Researcher: The target is the bacterial large ribosomal subunit protein bL9, with this sequence: MQVIMTATGEVKQVPNGYARNYLLPHKLATAATPEAIVQADAQQAQRAADQAAQQSVYSALAAKVAGTTVTYEVKASEAGRLFRAVHAEDIVGQLQSQGIVVPALSVTVPPIKQVGAYEATLRLPDQPACHFTVTIIAQ

The starting minibinder is: GFNLRASMDSENAAAILLKLMLKQQAYELADKRPDIKMIEIEITELPDGGFRVIMRIIYRDGRVEEKRGRAEKNILEVKWEPQ

Folding the sequences together gives this model.
């Protein structure tokens, strides 16, 4: 009897008694009917398509961000000291104002407390780290 | 097998990215929890440009768990409501 293993999705040929008396009743496998095999293959194909689509979107996003300069105008003292530190969340917001939407947790930068130019890093799943410039200027 | 269904009522870049992030999280959860049969994800754009997210987890024993949360448009991190 052919079965589809619940944990792995693998189609296996097993003894009929083993399937009927152990695997199927304990839901450790399901019957490998032609319909079930087609569904299992479709589920695996859909997951592969989802992963490919994700990588295509992340690759394009990284390319758009690479070499981008984000200018963030904030209140500062006469010496250029910021009244409130600029964090990655603020930079994500500035990217969005330029039409570049990134996940909030994808951007890394040390807290910025002074006007100047800084390097921020964009990290997306299965992509090389991507660097871009953040320029903080006084209002 | 494991089935994943995701739907959204918006085609803007933020909605597309949120859906991809949630689908990846769902696949990762299913890899760790073989007792999950299906995950359904619904994303609804809110008037303020944020999103309401409903995640429904259907277990092989028939139990259903539902999580509701929100994501702000410029953060794309879901804050789930308490159970």
């Amino acid at each position: 009897m052919q079965v589809i293993m619940t944990a792995t999705g693998e189609v296996k040929q097993v003894p009929n008694g083993y399937a009927r008396n152990y695997l199927l009743p304990h839901k450790l496998a399901t019957a490998a009917t032609p319909e079930a095999i087609v569904q299992a293959d479709a589920q695996q194909a859909q997951r592969a398509a989802d992963q490919a689509a994700q990588q295509s979107v992340y690759s394009a996003l990284a390319a758009k961000v690479a070499g981008t300069t984000v200018t963030y105008e904030v209140k500062a003292s006469e010496a250029g000291r910021l009244f409130r530190a600029v964090h990655a969340e603020d930079i994500v917001g500035q990217l969005q104002s330029q039409g570049i939407v990134v996940p909030a947790l994808s951007v890394t930068v040390p807290p910025i407390k002074q006007v100047g130019a800084y390097e921020a890093t964009l990290r997306l799943p299965d992509q090389p780290a991507c660097h871009f410039t953040v320029t903080i200027i006084a209002q | 097998g494991f089935n994943l269904r995701a739907s959204m009522d918006s085609e803007n870049a933020a909605a597309i990215l949120l859906k991809l992030m949630l689908k990846q999280q769902a696949y990762e959860l299913a890899d760790k929890r073989p007792d999950i049969k299906m995950i359904e994800i619904e994303i609804t754009e809110l008037p303020d440009g944020g999103f309401r997210v409903i995640m429904r987890i259907i277990y092989r024993d028939g139990r259903v768990e539902e999580k509701r949360g929100r994501a702000e448009k410029n953060i794309l991190e879901v804050k789930w409501e308490p159970q």

Modeller: All structures and effects on binding discussed here are computed predictions, not measurements.

Researcher: What does L20K/K73L do to the binder?

Modeller: It is predicted to diminish binding sharply. Leu20, in the binder's first helix, rests against the target's Gln54 and Val57, while loop residue Lys73 only grazes target Gln96. The variant has no reliable pose. A charged lysine plausibly suits the valine poorly, but the mutations cannot be judged separately.

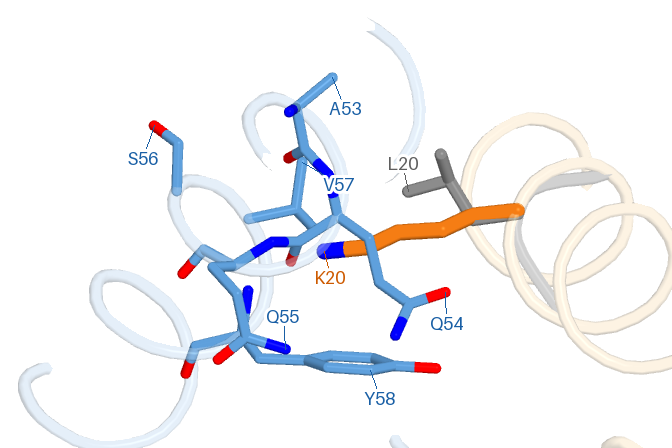
L20K overlaid on the reference pose near target Gln54 and Val57, with the old side chain gray, the new one orange and target residues blue. Only one of the repeated predictions is pictured each time, with dashes for its possible hydrogen bonds; a bond that most other predictions lack is treated as absent in the text.

Researcher: And D31E/I75N?

Modeller: Predicted binding is essentially unchanged. Asp31, in the first helix, forms a salt bridge with target Arg47, and the longer glutamate keeps it while adding some packing. Isoleucine and asparagine at loop position 75 both just brush target Ala104. The starting design remains the reference.

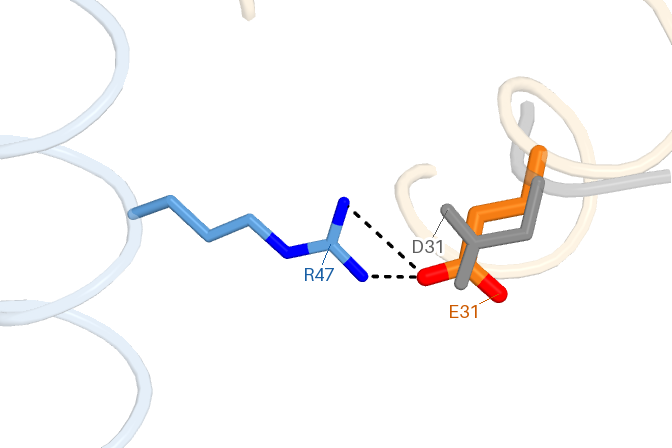
D31E beside target Arg47.

Researcher: What about R60K, in a binder loop?

Modeller: It leaves predicted binding about level. Arg60 lies against target Thr6, whereas lysine makes no lasting contact, so that interaction seems dispensable.

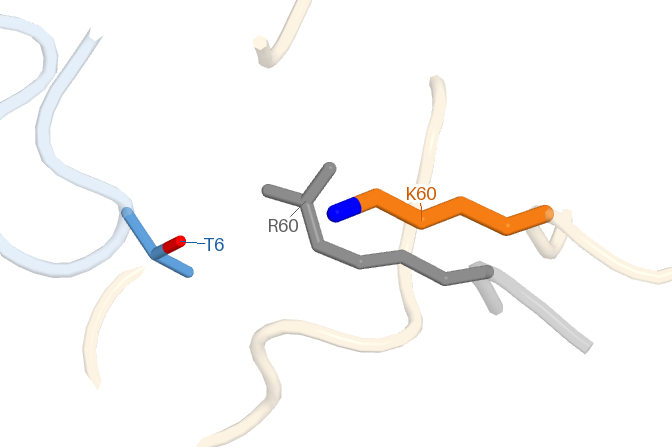
R60K beside target Thr6.

Researcher: What happens with N74G, another loop mutation?

Modeller: Little change in binding is expected. Asn74 packs against target Gln96 and makes a backbone hydrogen bond to it. Glycine only skims the target's Val92 and Gln96, suggesting that the interface depends little on this asparagine.

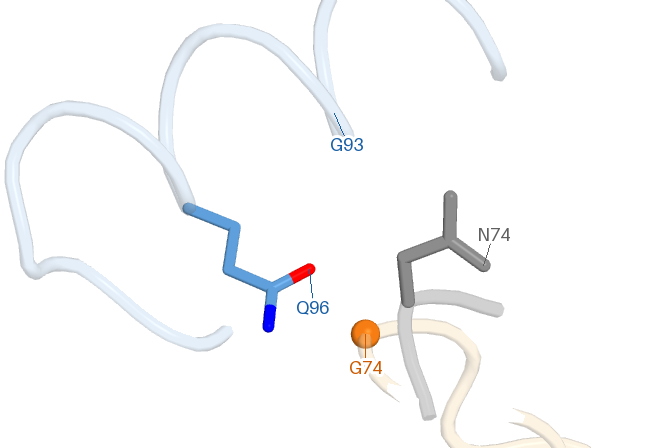
N74G near target Gly93 and Gln96.

Researcher: How does Y27L fare, in the first helix?

Modeller: This variant is predicted to diminish binding greatly. Tyr27 lies against the target's Arg47 and Asp50 and hydrogen-bonds to the aspartate. With leucine, no dependable pose emerges. Leucine has neither the broad ring nor the hydroxyl, so the tyrosine's combination of packing and polar bonding probably matters.

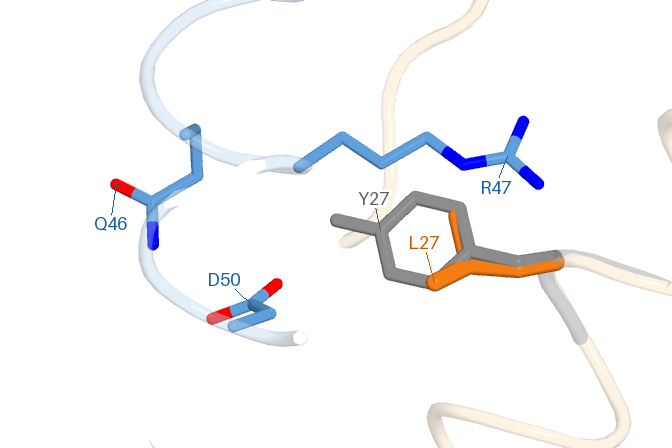
Y27L overlaid on the reference pose near target Gln46, Arg47 and Asp50.

Researcher: What of the loop mutations R60I/E77D?

Modeller: Together they are neutral for predicted binding. Isoleucine gives up the contact with target Thr6. Glu77 has no persistent partner, and aspartate there hardly reaches target Leu105. Both positions look peripheral.

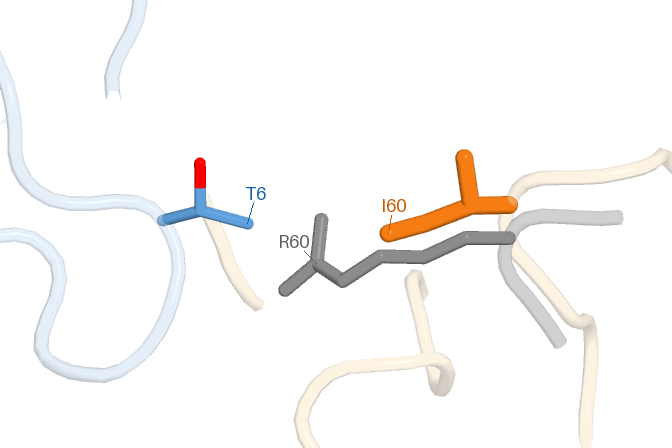
R60I beside target Thr6.

Researcher: And L4Y/D31F?

Modeller: The pair is predicted to diminish binding severely. Leu4, in the binder's first strand, only grazes target Asp50, while Asp31 pairs with target Arg47. The variant cannot be placed with confidence. Phenylalanine cannot form the salt bridge, a likely cost, though the bulkier tyrosine may contribute too.

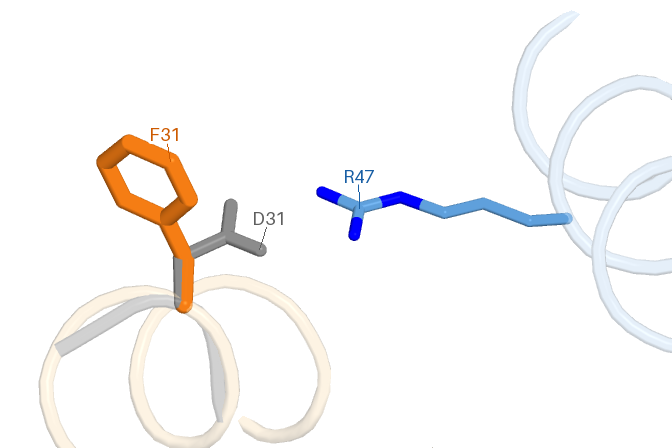
D31F overlaid on the reference pose near target Arg47.

Researcher: What does A14Y/L20H do, with both mutations in the first helix?

Modeller: It is predicted to diminish binding by a wide margin. Tyr14 packs on target Val101, which alanine hardly reaches, and His20 keeps leucine's partners and adds target Ala53. The binder's Leu17 gains target Val57, and its Leu76 replaces Met21 against target Pro103. These contacts do not explain so large a drop, although the more polar histidine may be a poorer match for Val57.

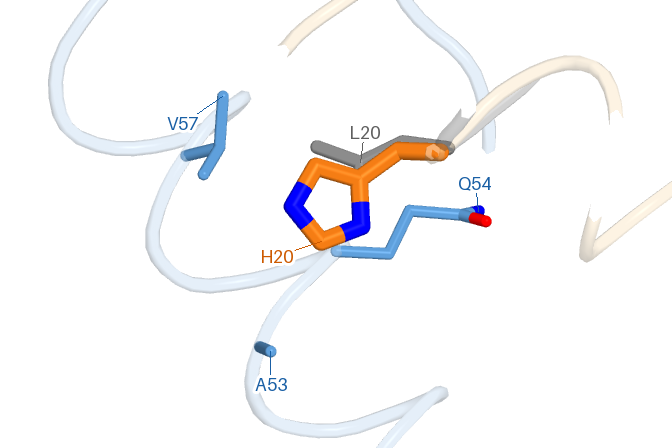
L20H among target Ala53, Gln54 and Val57.

Researcher: How about L17F/K73E?

Modeller: That variant is also predicted to diminish binding, though less steeply. Leu17, in the first helix, sits in a hydrophobic patch formed by the target's Tyr58, Val101 and Pro103. Phenylalanine keeps those partners and Glu73 gains a backbone hydrogen bond to target Gln96, but binder Met21 loses Pro103. The ring may crowd the patch, though the charge reversal could share the blame.

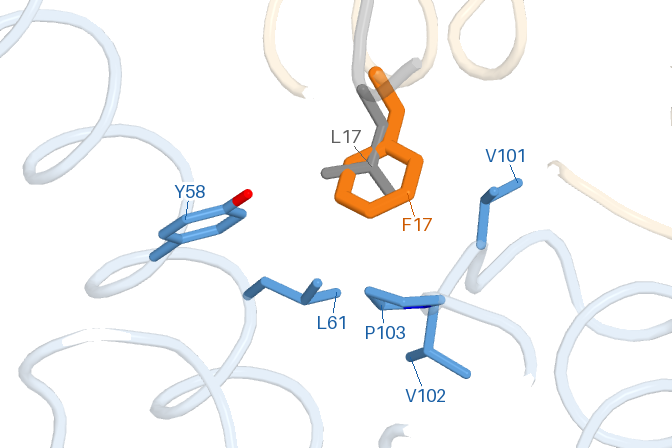
L17F among target Tyr58, Leu61, Val101, Val102 and Pro103.

Researcher: What about R60N?

Modeller: Predicted binding holds steady. Like lysine and isoleucine, asparagine drops the contact with target Thr6 at no apparent cost.

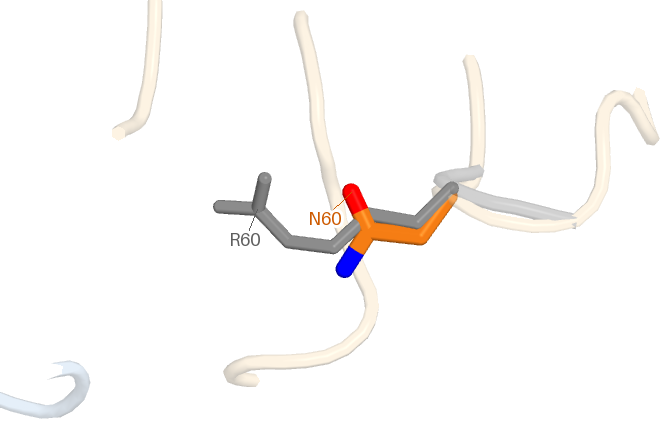
R60N with the reference binder overlaid on the variant's pose, and no target residue near enough to draw.

Researcher: And A13E, in the first helix?

Modeller: It makes no appreciable difference to predicted binding. Ala13 has no steady partner, and glutamate reaches target Lys64 to form a salt bridge. Water competes for exposed charges, which may be why the new pair adds so little. The starting design is still the reference.

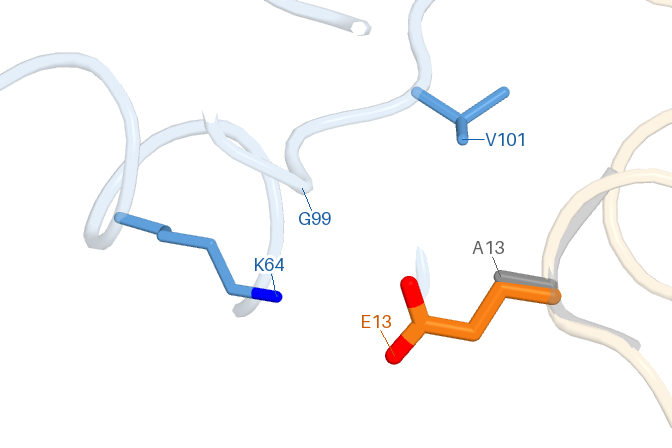
A13E near target Lys64, Gly99 and Val101.

Researcher: What follows from D31R/I75A?

Modeller: These mutations are predicted to diminish binding substantially. The salt bridge to target Arg47 disappears and the binder shifts, leaving Arg31 grazing target Ala7, and Ala75 grazing target Gln96 instead of Ala104. Some contacts form, but the binder's Asn3, Leu20 and Met21 lose their packing on the target's Gln43, Val57 and Pro103, respectively. Repulsion between the arginines is a plausible cause, although I75A is not tested alone.

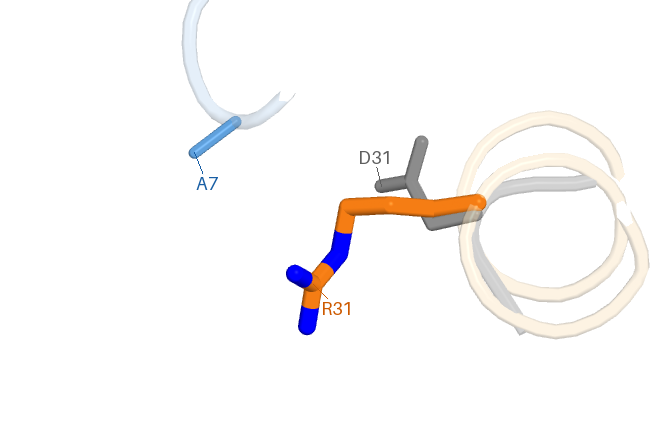
D31R near target Ala7, with the reference binder overlaid on the variant's pose.

Researcher: And Y27E/K73E?

Modeller: The combination is predicted to diminish binding drastically, and no convincing pose remains. Glutamate removes the ring of Tyr27 and would put a negative charge beside target Asp50. Since K73E keeps a pose when paired with L17F, position 27 is the likelier culprit.

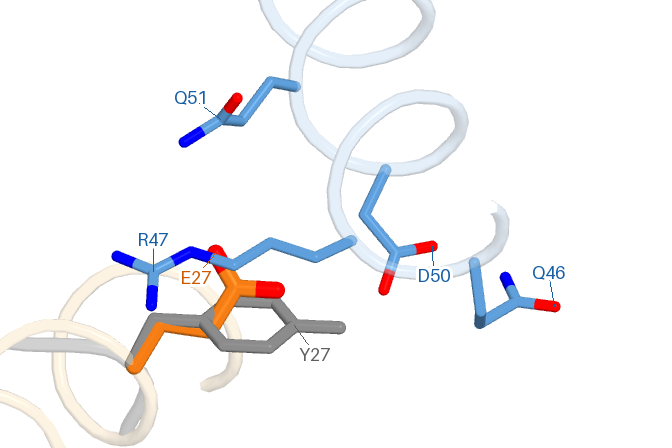
Y27E overlaid on the reference pose near target Gln46, Arg47, Asp50 and Gln51.

Researcher: What does F2V/Q24R do?

Modeller: It is predicted to boost binding, and becomes the new reference. Gln24, in the first helix, packs on target Gln54. Arginine keeps that contact, extends to target Pro125 and forms a salt bridge with target Asp126. Near the binder's N-terminus, Val2 loses the backbone hydrogen bond that Phe2 makes to target Gln43. Arginine's reach and charge offer the more natural explanation, but neither mutation is isolated.

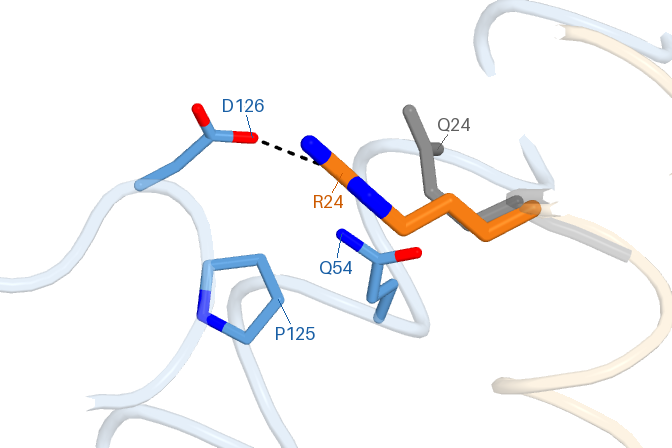
Q24R among target Gln54, Pro125 and Asp126.

Researcher: On that reference, how does G1V/L17W fare?

Modeller: The prediction is that it diminishes binding. Val1 keeps glycine's backbone hydrogen bond to target Thr6 and adds packing on target Thr8 and Gln43. Trp17 retains leucine's partners, reaches target Leu61 and Leu124, and hydrogen-bonds to the backbone of target Val101. However, the binder loses the hydrogen bonds from its Asn3 to Gln43 and its Ile75 to Ala104, along with Met21's packing on Pro103. As with phenylalanine, a large ring may displace neighbouring contacts, though Val1 could also be responsible.

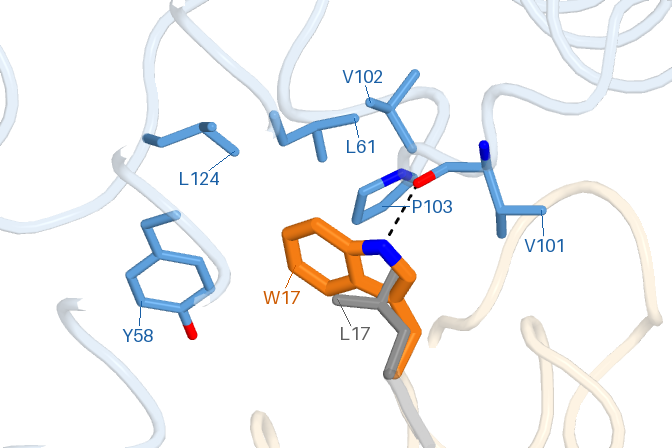
L17W among target Tyr58, Leu61, Val101, Val102, Pro103 and Leu124.

Researcher: What about L76V, in a binder loop?

Modeller: This single mutation is predicted to boost binding, so it joins F2V/Q24R in the reference. Leu76 only brushes target Val101, whereas valine packs on target Pro103 and makes a backbone-to-backbone hydrogen bond with target Ala104. The binder's Lys73 and Ile75 give up backbone hydrogen bonds, and its Leu17 trades Pro103 for target Leu61. The shorter, branched side chain probably lets the loop settle more snugly.

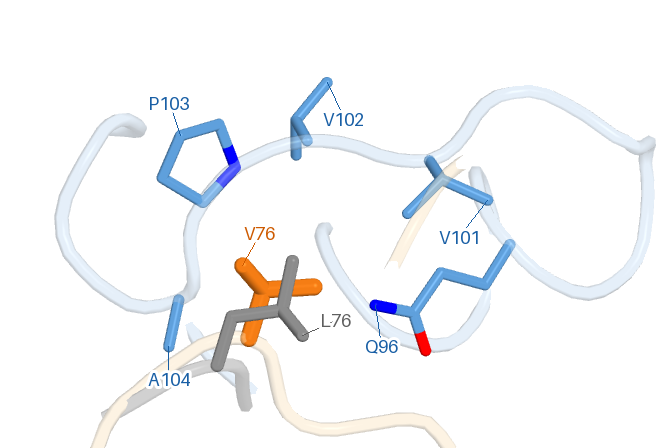
L76V near target Gln96 and Val101 through Ala104.

Researcher: And L20V?

Modeller: It is predicted to diminish binding heavily. Valine keeps target Gln54 but exchanges Val57 for Asp50 as the binder shifts. The binder's Leu17 and Lys73 gain packing, but its Asn3 leaves target Gln43 and its Ala13 leaves target Val101. Hydrophobicity alone seems insufficient at position 20: leucine's length and shape probably matter, and valine also suits helices less well.

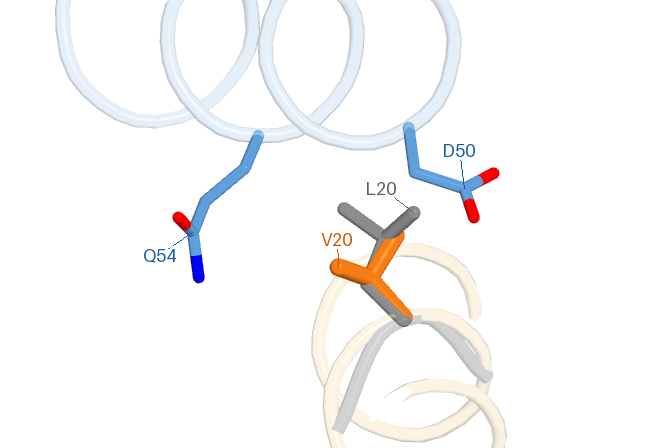
L20V near target Asp50 and Gln54, with the reference binder overlaid on the variant's pose.

Researcher: What does V76F do?

Modeller: Phenylalanine is predicted to diminish binding. It still packs on target Pro103, but the backbone hydrogen bond to target Ala104 is gone, and binder Met21 loses Pro103. With leucine also behind valine, this position appears to prefer a compact side chain.

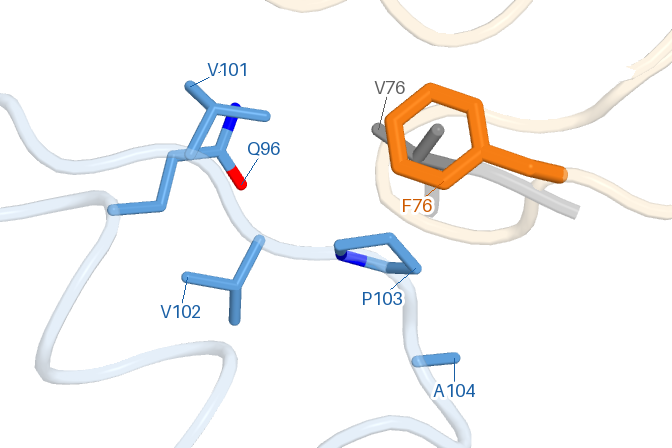
V76F near target Gln96 and Val101 through Ala104.

Researcher: Which design is best overall?

Modeller: The one carrying F2V/Q24R/L76V. It is predicted to bind far better than the start, with a confidently modelled interface. Its sequence is: GVNLRASMDSENAAAILLKLMLKRQAYELADKRPDIKMIEIEITELPDGGFRVIMRIIYRDGRVEEKRGRAEKNIVEVKWEPQ

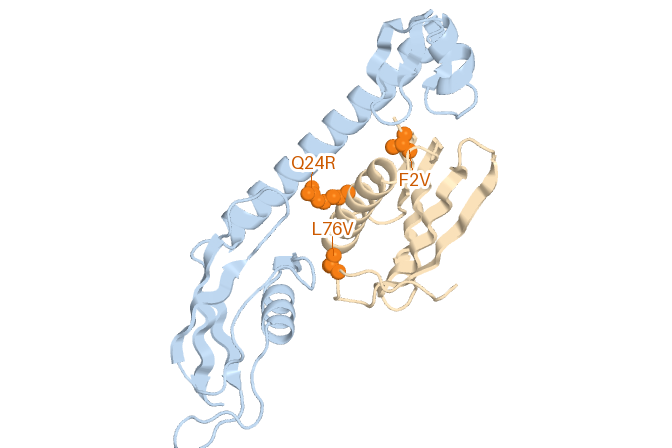
The final complex, with the target pale blue, the binder pale orange and side chains that differ from the start as orange spheres.

Researcher: What does this target want from a binder?

Modeller: The predictions favor a helix that is hydrophobic toward one end and polar toward the other. The binder's Leu17 fills the patch around target Tyr58, Leu61, Val101 and Val102, its Leu20 covers target Gln54 and Val57, and its Met21 meets target Pro103. Further along, binder Tyr27 packs on target Arg47 and hydrogen-bonds to target Asp50. Complementary charges surround it: binder Lys23 faces Asp50, Arg24 faces Asp126, and an acid at position 31 faces Arg47. Outside the helix, a compact Val76 supports backbone pairing with target Ala104, while binder positions 60 and 74 tolerate the changes tried.

The predictions argue against replacing Leu20 or Tyr27, or putting a large ring at 76. Variants with a ring at 17 or no acid at 31 also fare poorly, although each carries a second mutation. Added contacts are no guarantee of better predicted binding, especially when Met21 loses Pro103 or the binder shifts.